# A helical minibinder against the thioesterase THEM4

Target, the acyl-coenzyme A thioesterase THEM4 from Actinomycetota (possibly one domain of it): MTYEIPAHHPNCFGCGTENPSSMGLQMHIEDRRVLGTIRFASHHEGGPGLAHGGAVAAVFDDVLGAVPSALHLPAVTASLTVEFRAPAVLGDDLEVEAHLERREGRKLYTRATMHRGTALLAEAHALFIVVDLAHFRRTGQPLPEAWSHWDDTPRS

Starting binder, 88 residues: GIIETLKNGTADEQLDAVVEIYVDKELSDEERRKLLRRAADIFAENPEGVPLAAVYIIGLNVPELIPKLIKDFPKYGKALSELFRRLQ

Predicted starting complex, target first:
Amino acid sequence: MTYEIPAHHPNCFGCGTENPSSMGLQMHIEDRRVLGTIRFASHHEGGPGLAHGGAVAAVFDDVLGAVPSALHLPAVTASLTVEFRAPAVLGDDLEVEAHLERREGRKLYTRATMHRGTALLAEAHALFIVVDLAHFRRTGQPLPEAWSHWDDTPRS
Amino acid sequence: GIIETLKNGTADEQLDAVVEIYVDKELSDEERRKLLRRAADIFAENPEGVPLAAVYIIGLNVPELIPKLIKDFPKYGKALSELFRRLQ
């Protein structure tokens, strides 16, 4: 099964279409994996000609965070670990994959990789904590459109 | 086992059971879909208290069940209808 994932919200740093600083990540689900494509631009530069390690990490946070969202589990990042294997060159067409490894109560253990073709550039894992929507409503900001179908969430 | 948990588990345990089926790499796609259809039938026998995420994950992996899931879980109809539309 394959299906496109909308941006987390319009101003999302990873995938938001209305954020000029966004990484521009585009994602879909295929066979229980979140797959994405990314091309780093000059404003993502860290070392000369290379994506900043923080930009790579932001892409991982976003693609890994799409895993609980795709399963209708609102969650927040508790930890993110990135292993950098090779540099991400600006302008290269890169591919990311993320999936759910396991669930333990409110804890979701997720993993991801970033490739250029067959070359592994980086890998990550993250712990997410499932939360109710009241967690986000405390900011006073409206909930993103991508979360609109979470209105059926039982309790806060 | 997993069938007992689907039948008699708490909401969290029912969700755990569905997620275990979802992540199990030893299942073929056919075996996974068969177990998720069975979970849907079990949930329909006692729909009260079944969590939205458990039903949603079934619909995501067995899209042809979504019309039945909407019928069996009308309180989740908005989320399931949106899912069905996206998978068309």
């Amino acid at each position: 099964m394959t299906y496109e994932i909308p941006a987390h919200h319009p101003n999302c740093f990873g995938c938001g279409t209305e954020n000029p600083s966004s990484m521009g990540l585009q994602m879909h689900i295929e066979d229980r994996r979140v797959l994405g494509t990314i091309r780093f631009a000059s404003h993502h530069e860290g070392g000369p000609g290379l994506a900043h390690g923080g930009a790579v990490a932001a892409v991982f946070d976003d693609v890994l965070g799409a895993v609980p969202s795709a399963l209708h589990l609102p969650a927040v990042t508790a930890s993110l670990t990135v292993e950098f294997r090779a540099p991400a060159v600006l302008g290269d067409d890169l591919e990311v994959e993320a999936h759910l490894e396991r669930r333990e109560g409110r804890k979701l253990y997720t993993r991801a990789t970033m490739h250029r073709g067959t070359a592994l550039l980086a890998e990550a894992h993250a712990l997410f904590i499932v939360v109710d929507l009241a967690h986000f409503r405390r900011t006073g900001q409206p909930l993103p459109e991508a979360w609109s179908h979470w209105d059926d969430t039982p309790r806060s | 086992g997993i069938i007992e948990t689907l039948k008699n588990g708490t909401a969290d345990e029912q969700l755990d059971a569905v997620v275990e089926i979802y992540v199990d790499k030893e299942l073929s796609d056919e075996e996974r879909r068969k177990l998720l259809r069975r979970a849907a039938d079990i949930f329909a026998e006692n729909p009260e208290g079944v969590p939205l995420a458990a039903v949603y994950i079934i619909g995501l992996n067995v899209p042809e069940l979504i019309p039945k899931l909407i019928k069996d879980f009308p309180k989740y109809g908005k989320a399931l209808s949106e899912l069905f539309r996206r998978l068309q």

In the starting model, the binder's helix 2 lay across the target's strand residues Leu100 and Arg103 and reached its Leu71 and Arg32. Helix 4 covered the target's Leu71, His72 and Leu73. Helix 6 and the binder's tail met the target's terminal loops, around Tyr3 and His149.

All structures and effects on binding here are a prediction model's informed guesses, and none was measured. Each mutant was made from the best design so far, called the template, and compared with it. Edited residues are always the binder's.

## Around the target's Tyr3 and Leu73

The first mutant had isoleucine in place of Lys75, isoleucine in place of Leu83 and lysine in place of Arg86. Lys75 had grazed the target's Asp152 and Leu83 its Tyr3, while Arg86 had rested against its Tyr3 and Pro6. Computed binding went down sharply. Ile75 reached the target's Pro154, but Ile83 had no lasting partner and Lys86 only skimmed Tyr3 and Pro6. A looser hold on the target's N-terminal loop may have been the cost.

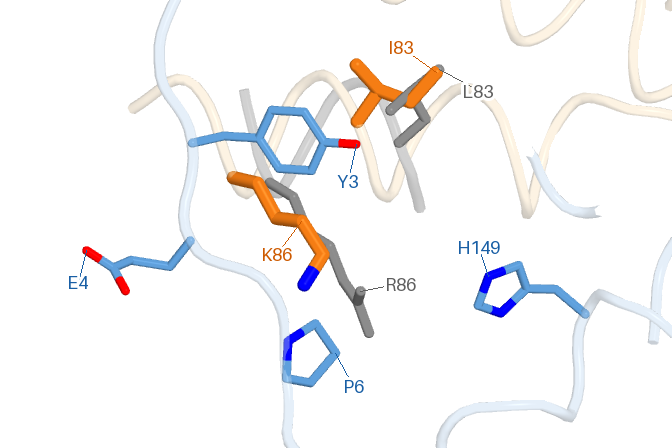
Lysine in place of Arg86 and isoleucine in place of Leu83 near the target's Tyr3, Pro6 and His149, with old side chains gray, new ones orange and target residues blue. Each close-up shows one of several predicted models, with close polar atoms joined by dashes; the text goes by what most predictions agree on, which may be fewer bonds.

Next came glutamate in place of Asp16, glutamine in place of Leu60 and asparagine in place of Arg86. Asp16 had formed a salt bridge with the target's Arg103, and the other two had leaned on its Tyr3. Predicted binding was reduced. Gln60 hydrogen-bonded to the target's Tyr3 and Ala70 backbone, but Glu16 lost the salt bridge and Asn86 hardly reached Tyr3. The new polar bonds apparently did not repay those losses.

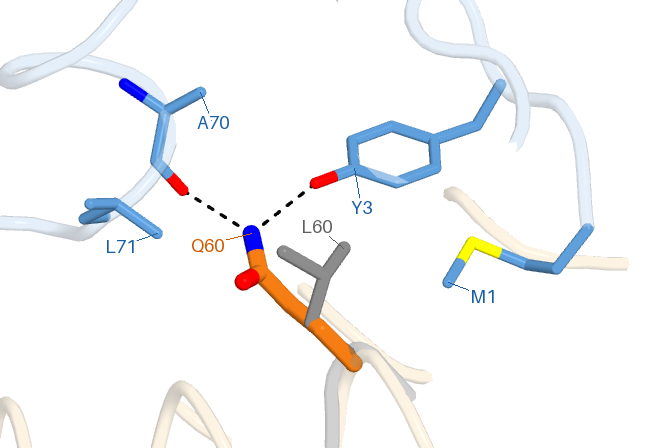
Glutamine in place of Leu60, with the target's Tyr3, Ala70 and Leu71.

Another mutant carried phenylalanine in place of Ala53, methionine in place of Arg86 and phenylalanine in place of Leu87. Ala53 had sat against the target's Leu73, and the other two against its Tyr3. By the model, this mutant was far less likely to bind, and it could not be placed reliably on the target. A ring may not fit where alanine's methyl group did, though the other edits could also be responsible.

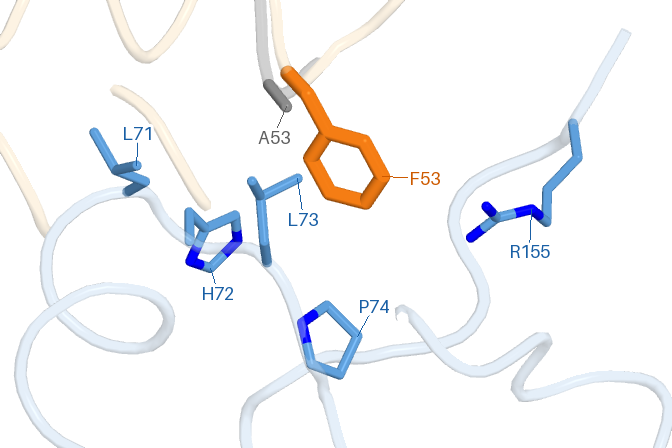
Phenylalanine in place of Ala53, with the target's Leu71, His72 and Leu73.

## Along the target's strands and central helix

Methionine in place of Leu15 and isoleucine in place of Val23 were combined with arginine in place of Phe84. Leu15 had touched the target's Leu73 and Arg103, Val23 its Leu100, and Phe84 nothing consistently. Computed binding went up, and this mutant became the template, with all three edits carried forward. Met15 and Ile23 kept the same partners, and Arg84 stayed clear of the target. Elsewhere, the binder's Lys78 engaged the target's Ser148 backbone and His149, and its Ala79 met His72. Helix 6 may have settled better, but no single edit can be credited.

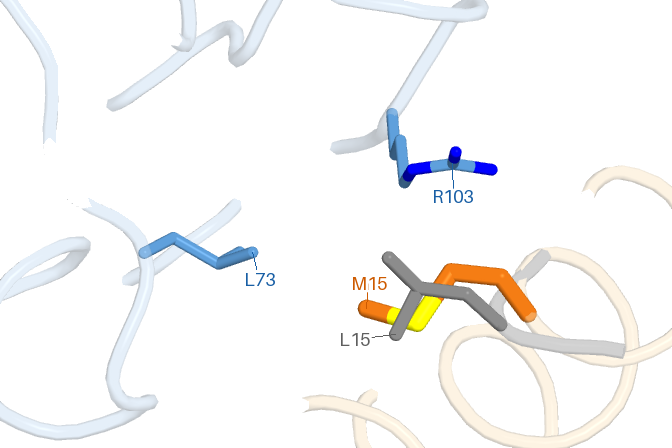
Methionine in place of Leu15, with the target's Leu73 and Arg103.

The next mutant had glutamine in place of Asp12, valine in place of Ile23 and lysine in place of Arg86. In the template these had, respectively, paired with the charge of the target's Arg103, touched its Leu100, and lain against its Tyr3 and Pro6. Predicted binding was greatly reduced. Val23 still met Leu100, but Gln12 only brushed Arg103 and Lys86 lost Pro6. Weakening both ends of the interface together is a plausible cause.

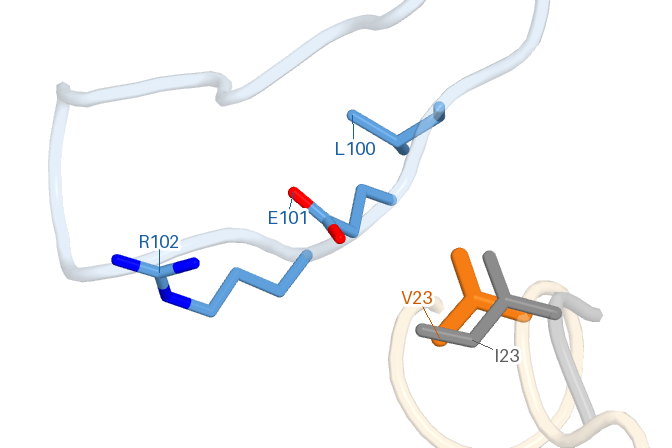
Valine in place of Ile23, with the target's Leu100, Glu101 and Arg102.

Tyrosine in place of Asp16 came with isoleucine in place of Ala53 and glutamine in place of Lys75. The old residues had supplied a salt bridge to the target's Arg103, contact with its Leu73 and a faint touch on its Asp152. Computed binding fell steeply, and the model found no dependable arrangement for the complex. Crowding at position 53 would fit both this and the phenylalanine result, although removing Asp16's charge could matter as much.

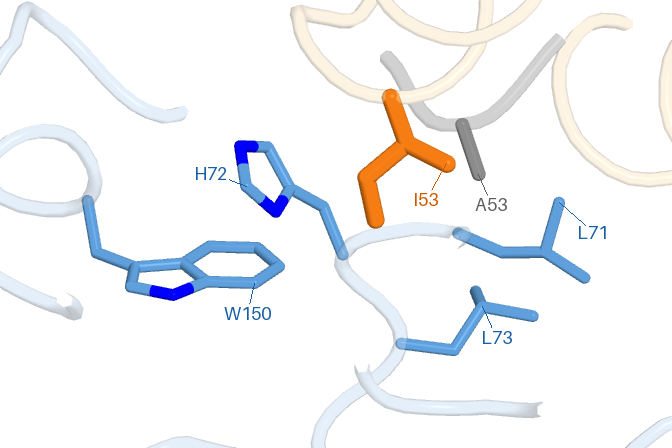
Isoleucine in place of Ala53, with the target's Leu71, His72, Leu73 and Trp150.

Then came tyrosine in place of the binder's Arg32, isoleucine in place of Leu60 and lysine in place of Arg86. The binder's Arg32 had lain against the target's own Arg32, despite their like charges, and the other two had contacted the target's Tyr3. The model rated binding much less likely. Tyr32 and Ile60 kept those partners, but Lys86 made only glancing contact, and the binder's Lys78 and Ala79 lost their hold. Any relief of charge repulsion seems to have been outweighed along helix 6.

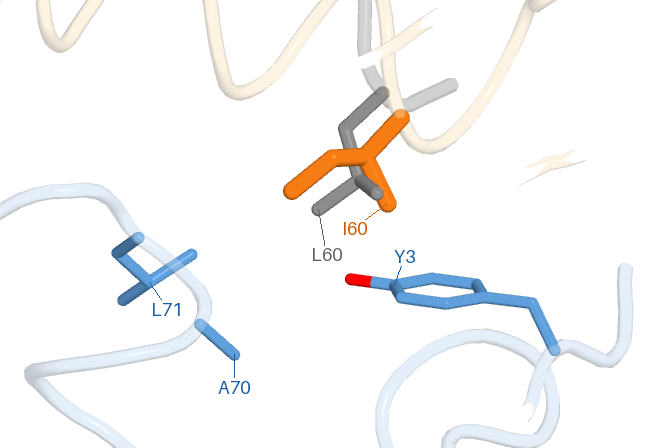
Isoleucine in place of Leu60, with the target's Tyr3, Ala70 and Leu71.

## Near the target's His149, Arg32 and His72

Arginine in place of Lys78 was a lone edit. The lysine had hydrogen-bonded to the target's Ser148 backbone and rested on its His149. Predicted binding was essentially unchanged. Arginine made the same contacts, which suggests that either long, positive side chain serves here.

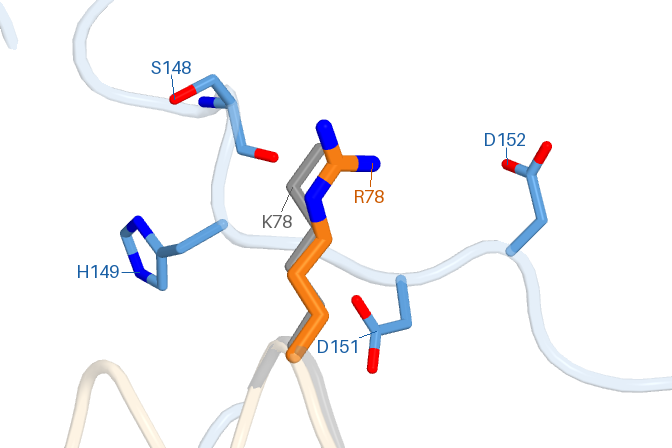
Arginine in place of Lys78, with the target's Ser148, His149 and Asp151.

Glutamine in place of Tyr22 was also tested alone. The tyrosine had lain against the target's Arg32 and Leu71, with a hydrogen bond to Arg32 involving backbone. Computed binding went down by a wide margin, leaving no trustworthy placement of the binder. An aromatic ring offers a broad face to both arginine and leucine, which the slimmer, polar glutamine probably could not replace.

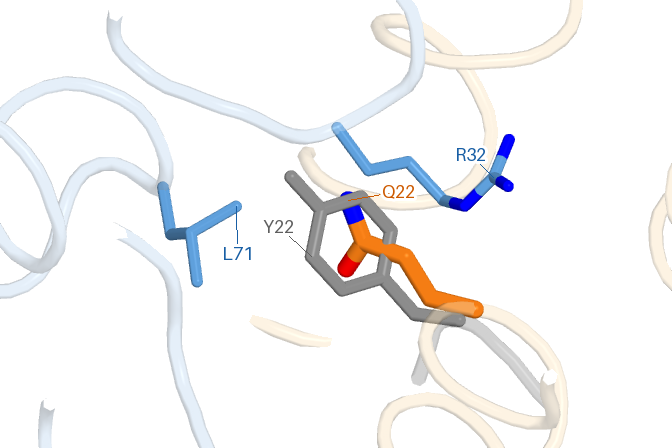
Glutamine in place of Tyr22, overlaid on the template's pose, with the target's Arg32 and Leu71.

The following mutant had threonine in place of Tyr56, whose ring had touched the target's Leu71 and His72. Predicted binding was greatly improved, and Thr56 joined the template. Threonine kept both contacts and added a hydrogen bond to His72. The binder's Leu52 now reached the target's Trp150 and Asp151, and its Gly59 backbone bonded to Tyr3, although the Lys78 hydrogen bond and Ala79's contact with His72 disappeared. The smaller side chain probably let helix 4 seat more closely along its length.

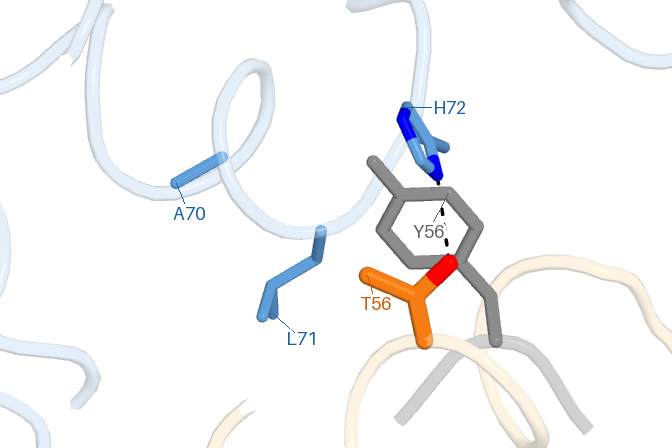
Threonine in place of Tyr56, with the target's Ala70, Leu71 and His72.

Asparagine in place of Glu82 altered a residue that only grazed the target's His149. Computed binding stayed about level. Asn82 touched His149 just as lightly, so this rim position seems to have little need for a negative charge.

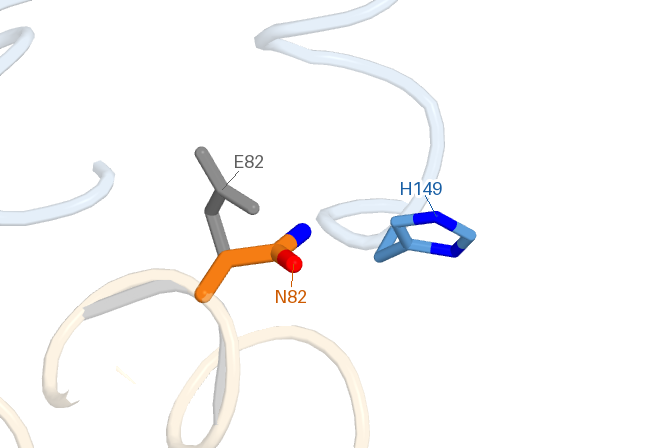
Asparagine in place of Glu82, with the target's His149.

One mutant combined aspartate in place of Thr56, valine in place of Ile66 and tyrosine in place of Leu87. Thr56 had engaged the target's Leu71 and His72, Ile66 its Tyr3, and Leu87 its Met1 and Tyr3. The model made it far less likely to bind. Asp56 and Tyr87 preserved their contacts, including the hydrogen bond to His72, but Val66 drew back from Tyr3. The binder's Tyr22 also lost the target's Leu71 and its bond to Arg32. A charge beside that leucine may be unwelcome, though the shortened residue 66 is another candidate.

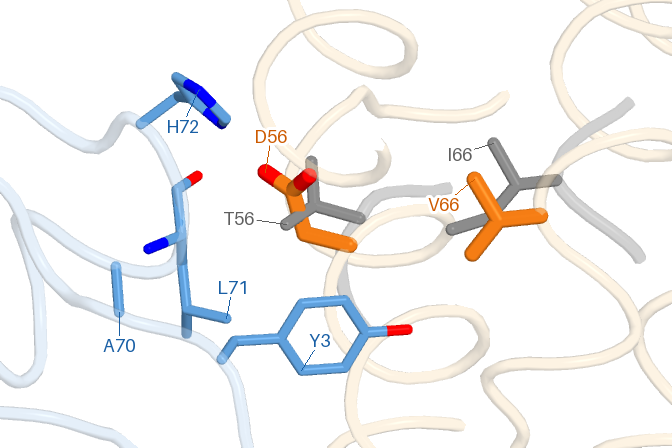
Aspartate in place of Thr56 and valine in place of Ile66, with the target's Tyr3, Leu71 and His72.

## At the target's N-terminus and strands

Histidine in place of Leu87 changed a tail residue that had touched the target's Met1 and Tyr3. Predicted binding was much the same. His87 kept Tyr3 and gave up Met1, suggesting that the Met1 contact contributed little.

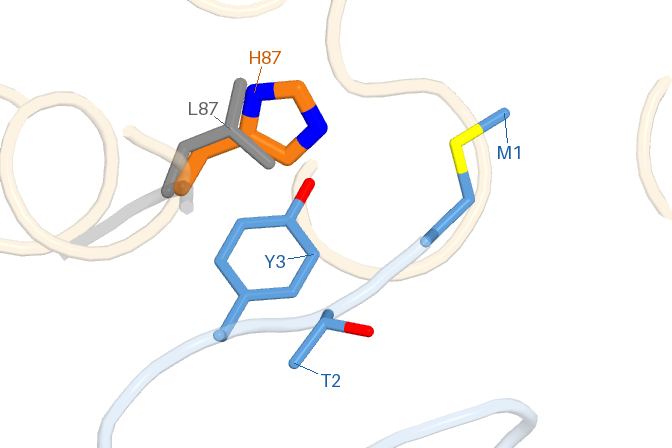
Histidine in place of Leu87, with the target's Met1, Thr2 and Tyr3.

Asparagine in place of Asp12 neutralized a residue that had formed a salt bridge with the target's Arg103. Computed binding held roughly steady. Asn12 hydrogen-bonded to Arg103 instead. Those bonds, with the binder's Asp16 still supplying charge, were presumably enough, whereas the longer glutamine tried earlier had made only faint contact.

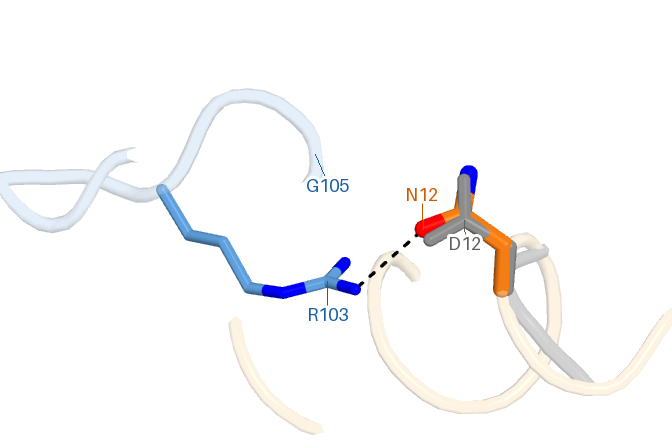
Asparagine in place of Asp12, with the target's Arg103 and Gly105.

Valine in place of Ile23 was then tried by itself. The isoleucine had been touching the target's Leu100 and Arg102. By the model, the mutant was about as likely to bind as the template. Val23 kept Leu100 and traded Arg102 for Glu101. Although the template had since changed, this hints that the earlier drop with Val23 came from the accompanying edits at 12 and 86.

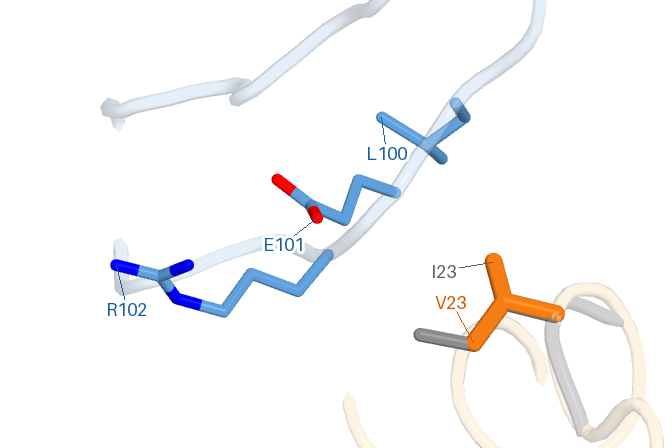
Valine in place of Ile23, with the target's Leu100, Glu101 and Arg102.

## Across the target's terminal loops

Valine in place of the binder's Arg32 was joined by isoleucine in place of Arg86 and phenylalanine in place of Leu87. Residue 32 had met the target's Arg32, and Leu87 its Met1 and Tyr3. Arg86 had lain along the target's Glu4 and Pro6, with a backbone-to-backbone hydrogen bond to Glu4. Predicted binding was severely reduced. Val32 and Phe87 kept their partners, but Ile86 met only Tyr3. The binder shifted, pulling its Leu52 off the target's His72 and Trp150, and its Ala53 off Leu73. Losing Arg86's hold may have allowed that movement.

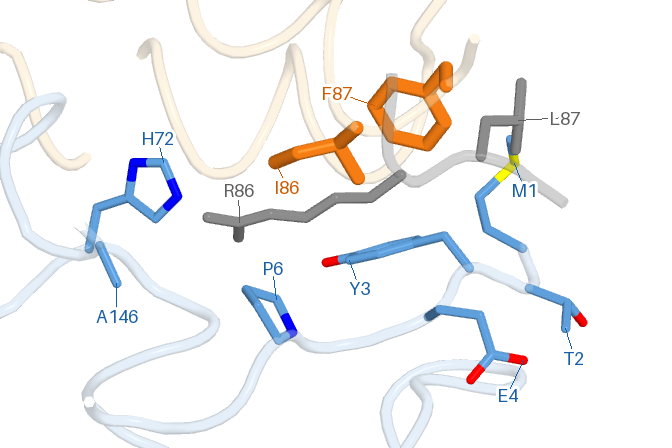
Isoleucine in place of Arg86 and phenylalanine in place of Leu87, with the target's Met1, Tyr3, Glu4 and Pro6.

Asparagine in place of Asp12 returned, with methionine in place of Leu52 and phenylalanine in place of Leu60. Asp12 had paired with the target's Arg103, Leu52 had touched its His72, Trp150 and Asp151, and Leu60 its Tyr3 and Ile29. Computed binding went far down. Phe60 kept its neighbors, but Met52 reached only the target's Asp152. The binder's Thr56 lost Leu71 and the bond to His72, and Gly59 lost its bond to Tyr3. Since Asn12 alone was tolerated, the other two edits probably unseated helix 4.

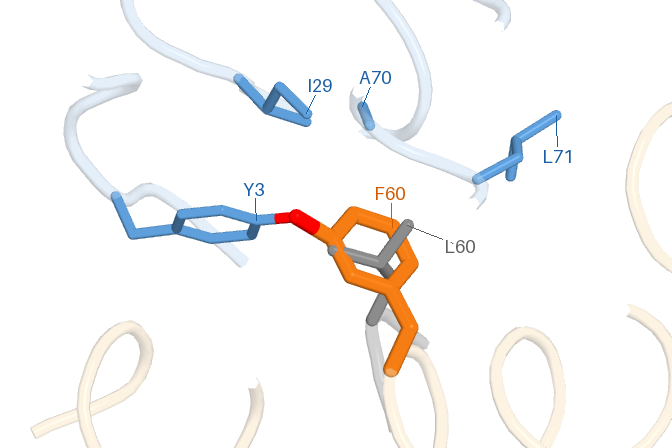
Phenylalanine in place of Leu60, with the target's Tyr3, Ile29 and Leu71.

Leucine in place of Ile57 was combined with lysine in place of Glu82 and serine in place of Leu83. Ile57 had rested on the target's Leu71, Glu82 had skimmed its His149, and Leu83 had touched its Tyr3. This mutant was much less likely to bind in the model, which could not settle on a position for it. No contacts were available to explain the drop, but serine would remove nonpolar surface from beside Tyr3 and might destabilize helix 6.

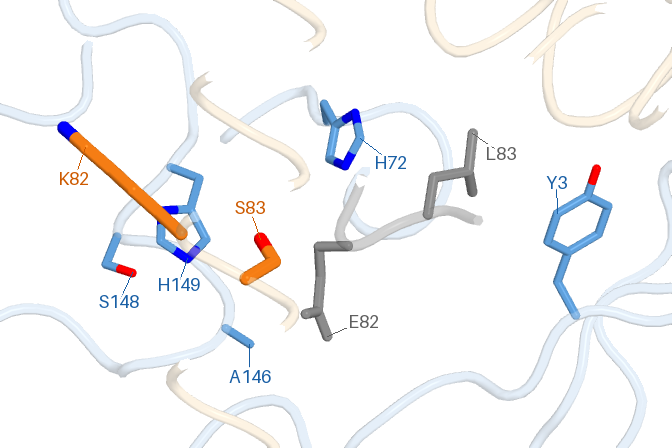
Lysine in place of Glu82 and serine in place of Leu83, overlaid on the template's pose, with the target's Tyr3, His72 and His149.

## The design and its interface

The best design overall was the template carrying Met15, Ile23, Thr56 and Arg84. Its predicted binding was greatly improved over the start, and its interface was modelled with confidence.

Final sequence: GIIETLKNGTADEQMDAVVEIYIDKELSDEERRKLLRRAADIFAENPEGVPLAAVTIIGLNVPELIPKLIKDFPKYGKALSELRRRLQ

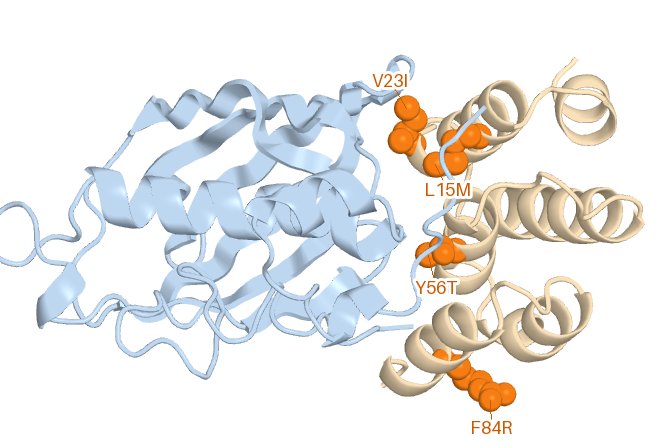
The whole final complex, with the target pale blue, the binder pale orange and the side chains that differ from the start as orange spheres.

The predictions favor a binder that sits close against the target's Leu71, His72 and Leu73. The clearest single-edit evidence supports a small, neutral hydrogen-bonding residue, threonine, at binder position 56 and keeping the aromatic Tyr22 against the target's Arg32 and Leu71. Around them, the favored design retained Leu52, Ala53 and Ile57.

At the target's Arg103, the predictions favor aspartate at binder position 16 and a short polar residue, aspartate or asparagine, at 12. The target's Tyr3 was best served by the binder's nonpolar Leu60, Ile66 and Leu83, with Arg86 lying along its Glu4 and Pro6. Binder positions 23, 78, 82 and 87 each tolerated the one substitution tested alone.

The predictions argue against glutamine at 22 and a return to tyrosine at 56. They also caution against bulk at 53, a charge at 56, and replacing Asp16, Leu60 or Arg86. Every mutant with one of those edits had reduced computed binding, but each carried other edits too, so these warnings are less certain.